Researcher: The target is a winged helix-turn-helix transcriptional regulator from an unclassified Desulfovibrio, possibly one domain of it: MEKEQFRELKTGVVFGGRTYFCALELALELIGSKWKMMLLYHLRNGALRSSELQRRMRSISGKMFTQTARALEKEGLVAREIFPVIPPRVEYSLTPAGETAVPVIMQVGYWGKAVAAMERPEG

The starting design is a 69-residue minibinder: SKFEELKKAFKEFLKDIKKNGPSEENFRKLLKAIKKVDIDEVTDLKDILIFSLIATTYLALYFAYKKSQ

Backbone model:
Amino acid sequence: MEKEQFRELKTGVVFGGRTYFCALELALELIGSKWKMMLLYHLRNGALRSSELQRRMRSISGKMFTQTARALEKEGLVAREIFPVIPPRVEYSLTPAGETAVPVIMQVGYWGKAVAAMERPEG
Amino acid sequence: SKFEELKKAFKEFLKDIKKNGPSEENFRKLLKAIKKVDIDEVTDLKDILIFSLIATTYLALYFAYKKSQ
Repeated sequence: MEKEQFRELKTGVVFGGRTYFCALELALELIGSKWKMMLLYHLRNGALRSSELQRRMRSISGKMFTQTARALEKEGLVAREIFPVIPPRVEYSLTPAGETAVPVIMQVGYWGKAVAAMERPEG
Repeated sequence: SKFEELKKAFKEFLKDIKKNGPSEENFRKLLKAIKKVDIDEVTDLKDILIFSLIATTYLALYFAYKKSQ
């Protein structure tokens, strides 16, 4: 009764005033793009100027960089700071919530590394 | 290496929690050590699995700790 009843009564995962189908859907929304994970990873050791962060993300376009950074800021994972100098200096950093995503992203990277190793087995 | 430093930090973290209980400081120290590891520098499968254990332990214990606050 309890297991079947709980399964029928599940309402999904609530975050930020929205209800997601499941925890995986929420995780995909928060960090589930190539560029989101890379941006978060590259901020792991401190704030970076927007130009330096974009440079570390190699082949990302300026448009895609802006869209990714804006999305992460809206989600509360990244903070943006604009310094009042000429020309304006823009920096990004991880919020406390964004910090907790780093270990998860690193595990995703290690899974990718393990998969790649299976394609090229050592002699 | 940063991974060897992480393994040492994890052992110290477990001892500190056992002796003094969990705190923001001991979680902050462990997370800092995790973040210093470069994913491209760890290639051995055993080390990848050890890293995954450390990261999973951090996440599980940290969120349990925050829930209890």

How does it sit on the target?

Modeller: Its three helices have no reliable placement there. All structures and outcomes here are computed predictions, not assay measurements. Each candidate is compared with its parent, the best design so far, and every change is in the binder.

Researcher: Is the Leu31→Lys + Ile34→Ser version a better binder than the parent?

Modeller: No, it's predicted to be poorer, so the parent stays. Both changes replace hydrophobic side chains on helix 2 with polar ones, but neither design docks convincingly, so contacts can't explain the loss.

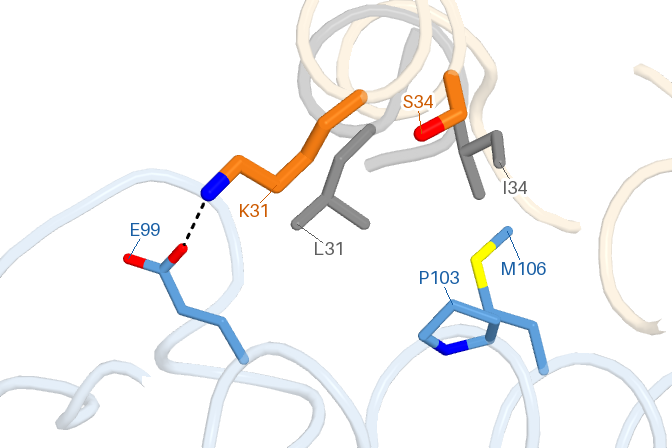
Leu31→Lys + Ile34→Ser, with old side chains gray, new ones orange, and target Glu99, Pro103 and Met106 blue. The close-ups each come from a single predicted structure, whose polar contacts are dashed; the description keeps to bonds found in a majority of the models.

Researcher: Tell me what Asp38→Glu + Ile39→Phe does to affinity.

Modeller: It raises predicted affinity, and this becomes the parent. The binder now takes a definite position. In the loop after helix 2, Glu38 forms a salt bridge with target Arg44. Phe39 lies against target Tyr41, Met106, Gly109 and Tyr110, while its backbone hydrogen-bonds to target Lys113. A longer acid and a broad ring plausibly suit this patch, though neither change is isolated.

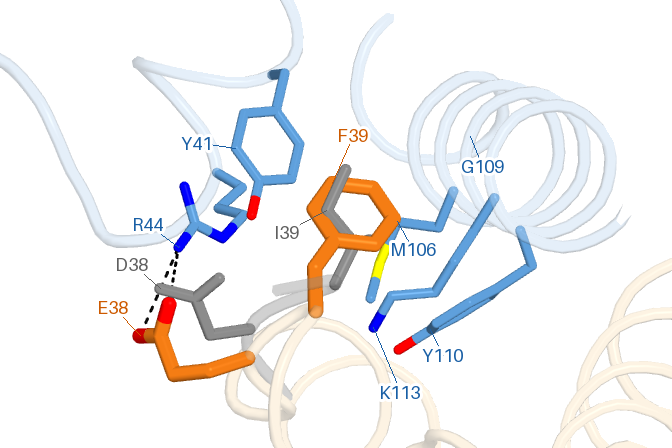
Asp38→Glu + Ile39→Phe, with target Tyr41, Arg44, Met106, Gly109, Tyr110 and Lys113.

Researcher: Describe how Lys35→Gln + Leu45→Ala + Ser52→Asn binds compared with the parent.

Modeller: It's modelled to bind more tightly, and all three carry forward. On helix 2, Gln35 stays against target Arg44 and Val102, but loses lysine's salt bridge to Glu99 and hydrogen bond to the Arg44 backbone. On helix 3, position 45 has no lasting contact, and Asn52 grazes target Gln107 and Tyr110 where serine grazed Gln107. These contacts don't explain the gain.

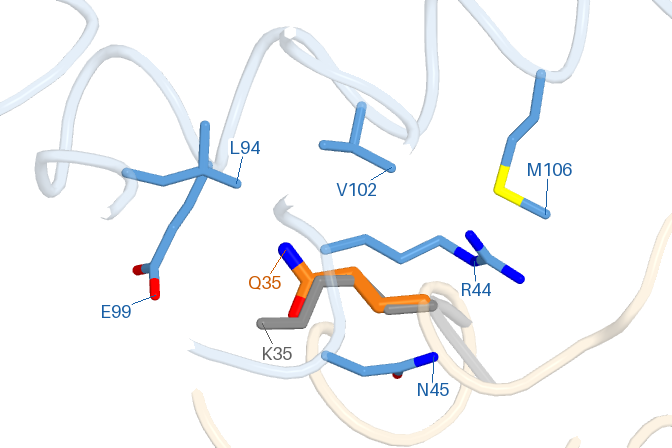
Lys35→Gln, with target Arg44, Glu99 and Val102.

Researcher: Which way does Leu31→Ala + Phe39→Pro + Ala55→Leu shift affinity?

Modeller: Sharply downward in the prediction, so the parent stays. There, Leu31 rests on target Glu99 and Pro103, Phe39 covers the patch around target Tyr110, and Ala55 meets target Gln107. The candidate has no dependable placement. Alanine shortens a contact, proline removes the aromatic ring and backbone NH, and leucine may crowd its site. Any could contribute.

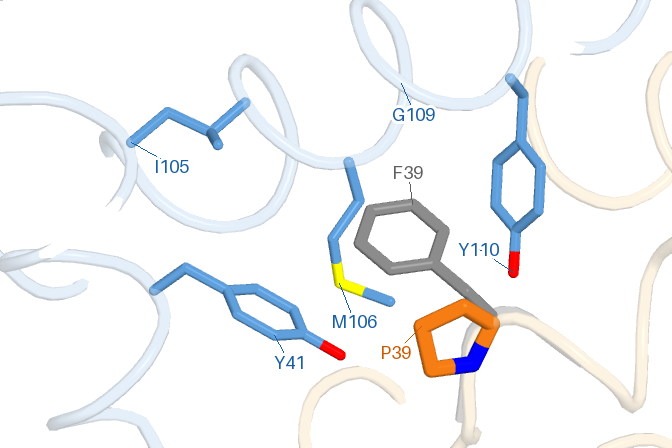
Phe39→Pro laid onto the parent's pose, with target Tyr41, Met106, Gly109 and Tyr110.

Researcher: Does Glu38→Ile + Tyr58→Phe + Leu59→Val make the binder stick better?

Modeller: No, predicted binding is far worse, and the changes are dropped. Ile38 cannot keep the salt bridge to target Arg44. Phe58 still meets target Pro103, but Val59 only brushes the Pro103 and Val104 surface that leucine covered. Binder Phe39 also shifts off target Tyr41 and Met106. Lost charge and reach are both plausible causes.

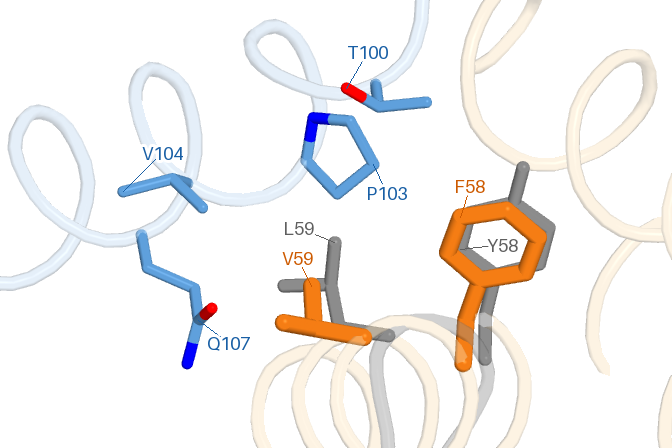
Tyr58→Phe + Leu59→Val, with target Thr100, Pro103, Val104 and Gln107.

Researcher: Would Arg28→Glu + Gln35→Lys + Glu38→Asp hurt the binder's grip?

Modeller: Yes, it's expected to weaken binding, so the parent stands. Binder Arg28 pairs with target Glu99, and glutamate there loses the bridge and may repel that acid. Lys35 gains its own bridge to Glu99, and Asp38 keeps the one to target Arg44. The charge reversal is a reasonable suspect, but isn't isolated.

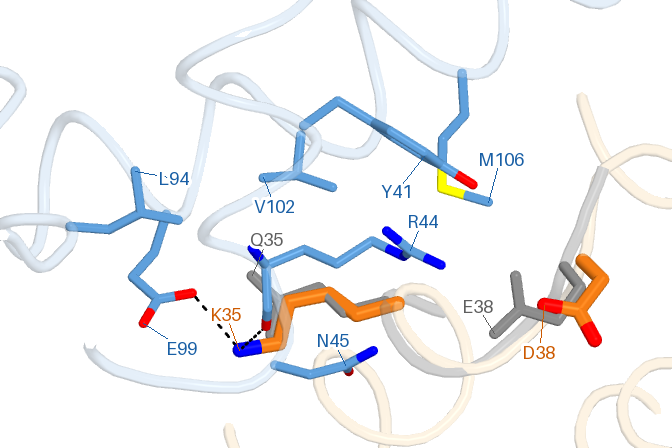
Gln35→Lys + Glu38→Asp, with target Tyr41, Arg44, Glu99 and Val102.

Researcher: Is Thr56→His + Tyr62→Ser + Phe63→Tyr a better binder than the parent?

Modeller: No, it's predicted to be far poorer and isn't kept. In the parent, Thr56 hydrogen-bonds to target Gln107, while Tyr62 and Phe63 lean on target Thr100. The candidate no longer docks reliably. Histidine may be too bulky, serine too small, or the added hydroxyl at 63 unwelcome.

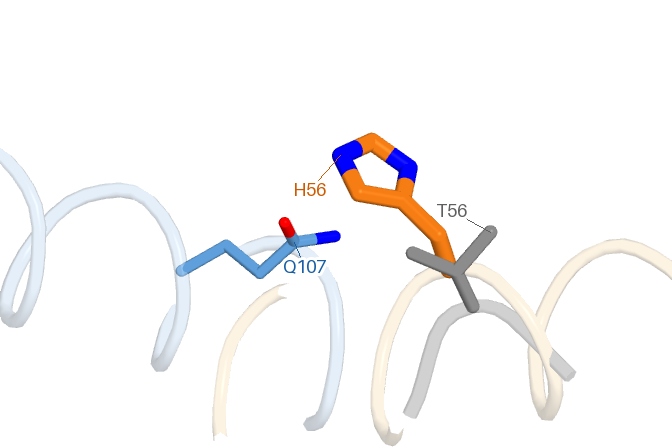
Thr56→His, with target Gln107.

Researcher: What does Leu31→Thr + Val37→Met + Leu59→Ile do to affinity?

Modeller: It lowers computed affinity, so the parent remains. Thr31 keeps target Glu99 but loses Pro103, and Ile59 keeps target Pro103 but loses Val104. Met37 makes a backbone hydrogen bond to target Arg44, which valine only skimmed, and other contacts rearrange. The beta-branched replacements may fit this nonpolar ridge less well than leucine.

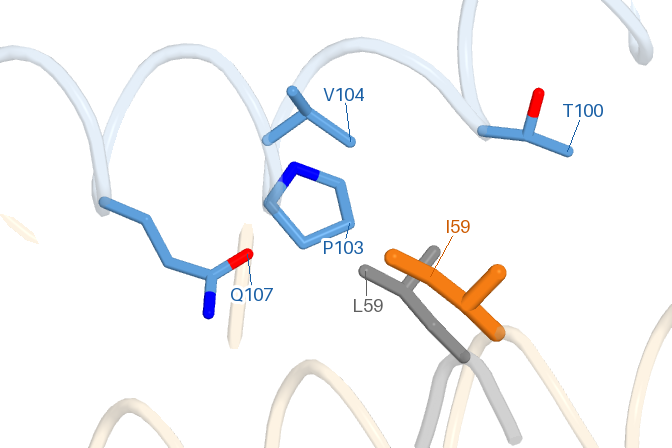
Leu59→Ile, with target Thr100, Pro103, Val104 and Gln107.

Researcher: How does Asp16→Ala + Tyr62→Leu bind compared with the parent?

Modeller: More weakly, as modelled, and it's set aside. Position 16, on helix 1, has no stable target contact either way. Leu62 meets target Thr100 as tyrosine did, but binder Phe63 loses Thr100 and Leu59 loses target Pro103. The ring may help seat its neighbours.

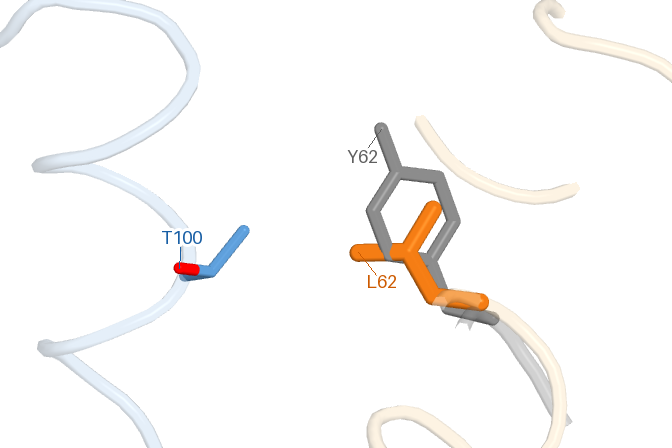
Tyr62→Leu, with target Thr100.

Researcher: Predict the direction in which Leu31→Lys + Ile34→Ser + Lys36→Glu shifts affinity.

Modeller: Downward; predicted affinity drops steeply, and the parent stays. Its Leu31 and Ile34 both press on target Pro103, whereas Lys36 hardly reaches target Asn45. The candidate has no settled position. Proline's ring offers a nonpolar surface, so polar replacements beside it probably cost packing, which also fits the first candidate.

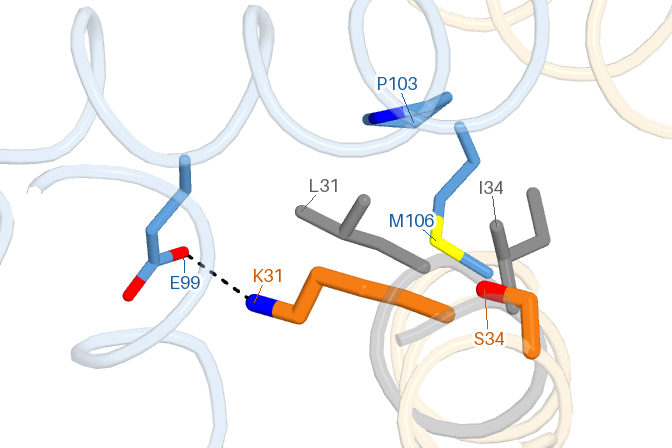
Leu31→Lys + Ile34→Ser, with target Glu99, Pro103 and Met106.

Researcher: Does Glu4→Lys + Leu14→Lys + Leu49→Ala make the binder stick better?

Modeller: Yes, it improves predicted binding and becomes the parent. None of these positions, on helices 1 and 3, holds a target contact before or after. Binder Val37 now settles against target Met106, but the contacts offer no direct explanation.

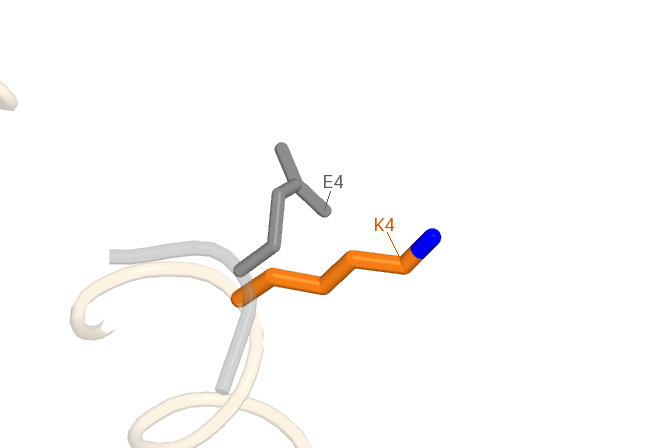
Glu4→Lys, with no target residue close enough to draw.

Researcher: Would Gln35→Leu + Phe39→Trp + Phe51→Ile hurt the grip?

Modeller: Yes, it's predicted to weaken binding greatly, so none is kept. Leu35 retains glutamine's contacts and adds target Glu99. Trp39 keeps target Tyr110 but trades Gly109 and the Lys113 hydrogen bond for Tyr41. Ile51 keeps target Tyr110 and loses Met106. Binder Tyr58 and Leu59 also come off target Pro103, suggesting that reshaping this aromatic cluster unseats helix 3.

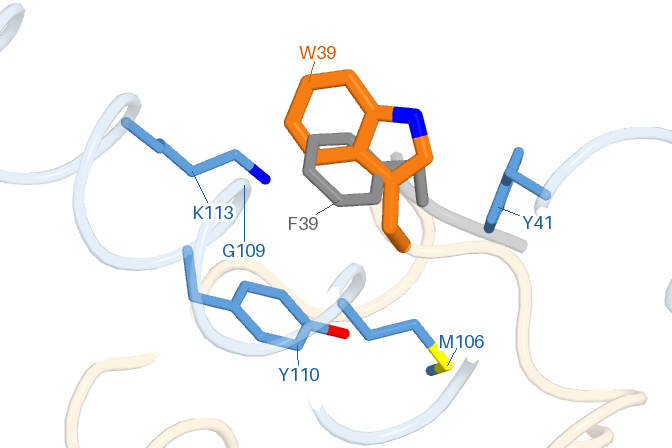
Phe39→Trp, with target Tyr41, Met106, Gly109, Tyr110 and Lys113.

Researcher: Is Ala33→Lys + Gln35→Lys + Leu61→Ala a better binder than the parent?

Modeller: No, it's computed to be poorer, and the parent holds. Lys35 keeps target Val102 and bridges to Glu99, but loses glutamine's hold on Arg44. Binder Val37 also leaves target Met106. Positions 33 and 61 have no persistent target contact, so any effect of theirs is probably indirect.

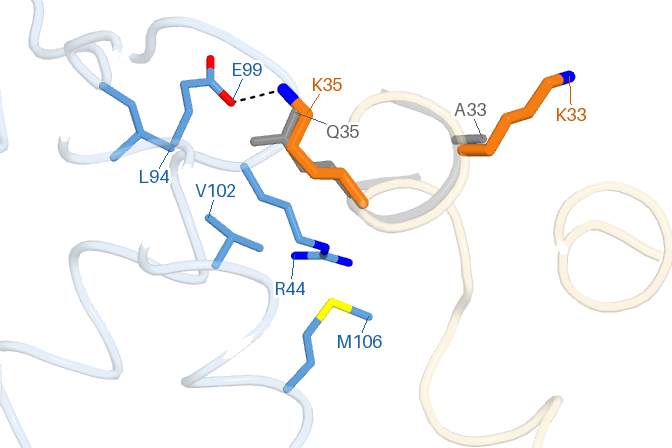
Ala33→Lys + Gln35→Lys, with target Arg44, Glu99, Val102 and Met106.

Researcher: Tell me what Phe27→Leu + Gln35→Lys + Leu53→Lys does to affinity.

Modeller: It raises modelled affinity, making this the parent. Here Lys35 keeps glutamine's contacts with target Arg44 and Val102, adding a hydrogen bond to the Arg44 backbone and the Glu99 bridge. Binder Val37 again leaves target Met106, and positions 27 and 53 make no lasting contact. Lysine looks well suited, but it appears in losing candidates too, so the accompanying changes may matter as much.

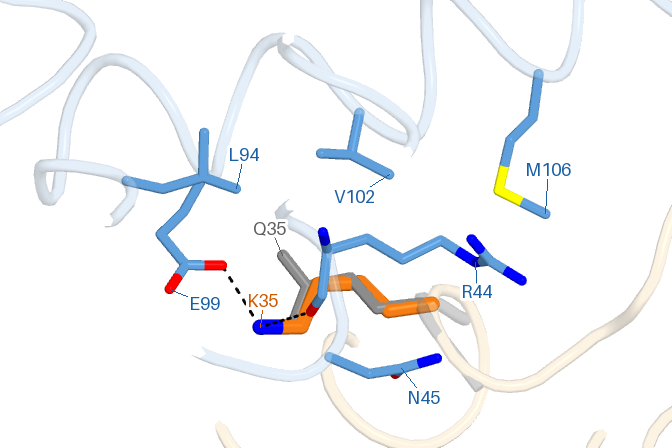
Gln35→Lys, with target Arg44, Asn45, Glu99 and Val102.

Researcher: Describe how Tyr58→Ala + Phe63→Val binds compared with the parent.

Modeller: It's predicted to bind far more weakly and is dropped. Tyr58 rests on target Pro103 and Phe63 on target Thr100, and neither smaller replacement maintains contact. Binder Phe51 and Asn52 gain packing against target Gln107, apparently too little to replace the rings.

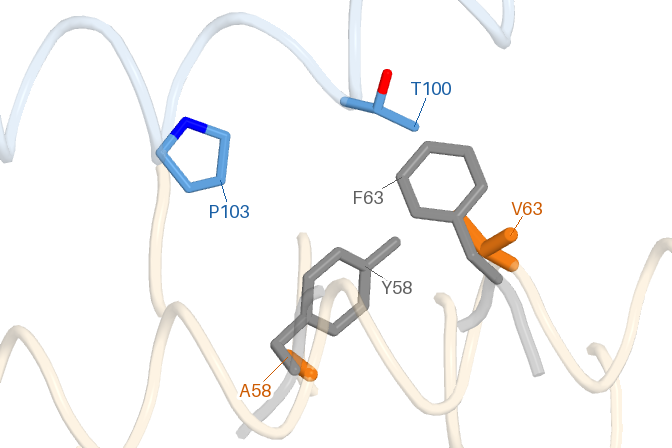
Tyr58→Ala + Phe63→Val, with target Thr100 and Pro103.

Researcher: Which way does Lys35→Ile + Phe39→Trp + Phe51→Met shift affinity?

Modeller: Downward, by prediction, so the parent stays. Ile35 loses lysine's bridge to target Glu99 and bond to the Arg44 backbone, although binder Arg28 picks up Glu99. Trp39 preserves phenylalanine's contacts and adds a hydrogen bond to target Tyr41. Met51 keeps target Tyr110 but loses Met106. The cost may therefore lie at 35 or 51.

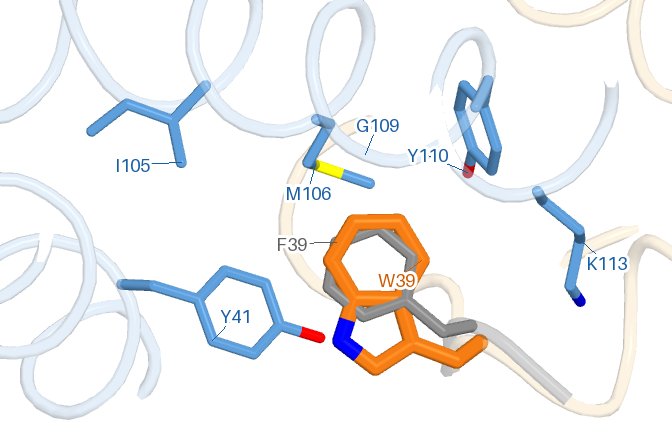
Phe39→Trp, with target Tyr41, Ile105, Met106, Gly109, Tyr110 and Lys113.

Researcher: Which design is best overall?

Modeller: The one made by Phe27→Leu + Gln35→Lys + Leu53→Lys, predicted to bind far better than the start, with a confidently modelled interface. It regains the original Lys35 and inherits Glu4→Lys + Leu14→Lys + Asp38→Glu + Ile39→Phe + Leu45→Ala + Leu49→Ala + Ser52→Asn.

Its sequence is: SKFKELKKAFKEFKKDIKKNGPSEENLRKLLKAIKKVEFDEVTDAKDIAIFNKIATTYLALYFAYKKSQ

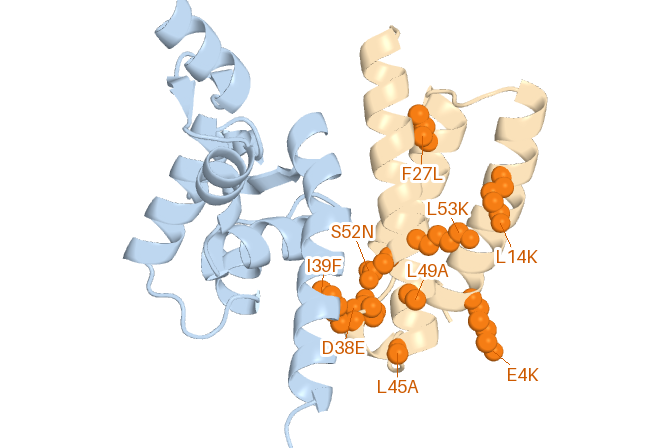
The whole final complex, with the target pale blue, the binder pale orange and side chains that differ from the start as orange spheres.

Researcher: What does this target want from a binder?

Modeller: The predictions favor hydrophobic cover along the target helix from Thr100 to Tyr110. Binder Leu31, Ile34, Tyr58 and Leu59 surround target Pro103, and rings at 62 and 63 cover Thr100. Binder Phe39 and Phe51 share target Met106 and Tyr110, with Val42 and Ile48 also against Tyr110. Target Gln107 takes small partners, binder Ala55 and the hydrogen-bonding Thr56.

Around that core, they favor an acid at binder position 38 for target Arg44, and a loop backbone able to bond to target Lys113. Position 35 accepts glutamine or lysine, depending on the other changes, with lysine able to pair with target Glu99.

They disfavor designs with polar residues at 31 and 34, proline at 39, beta-branched residues at 59, or lost rings at 51, 58, 62 and 63. Tryptophan at 39 appears only in losing candidates. Every candidate combines changes, so each single-position preference remains an inference.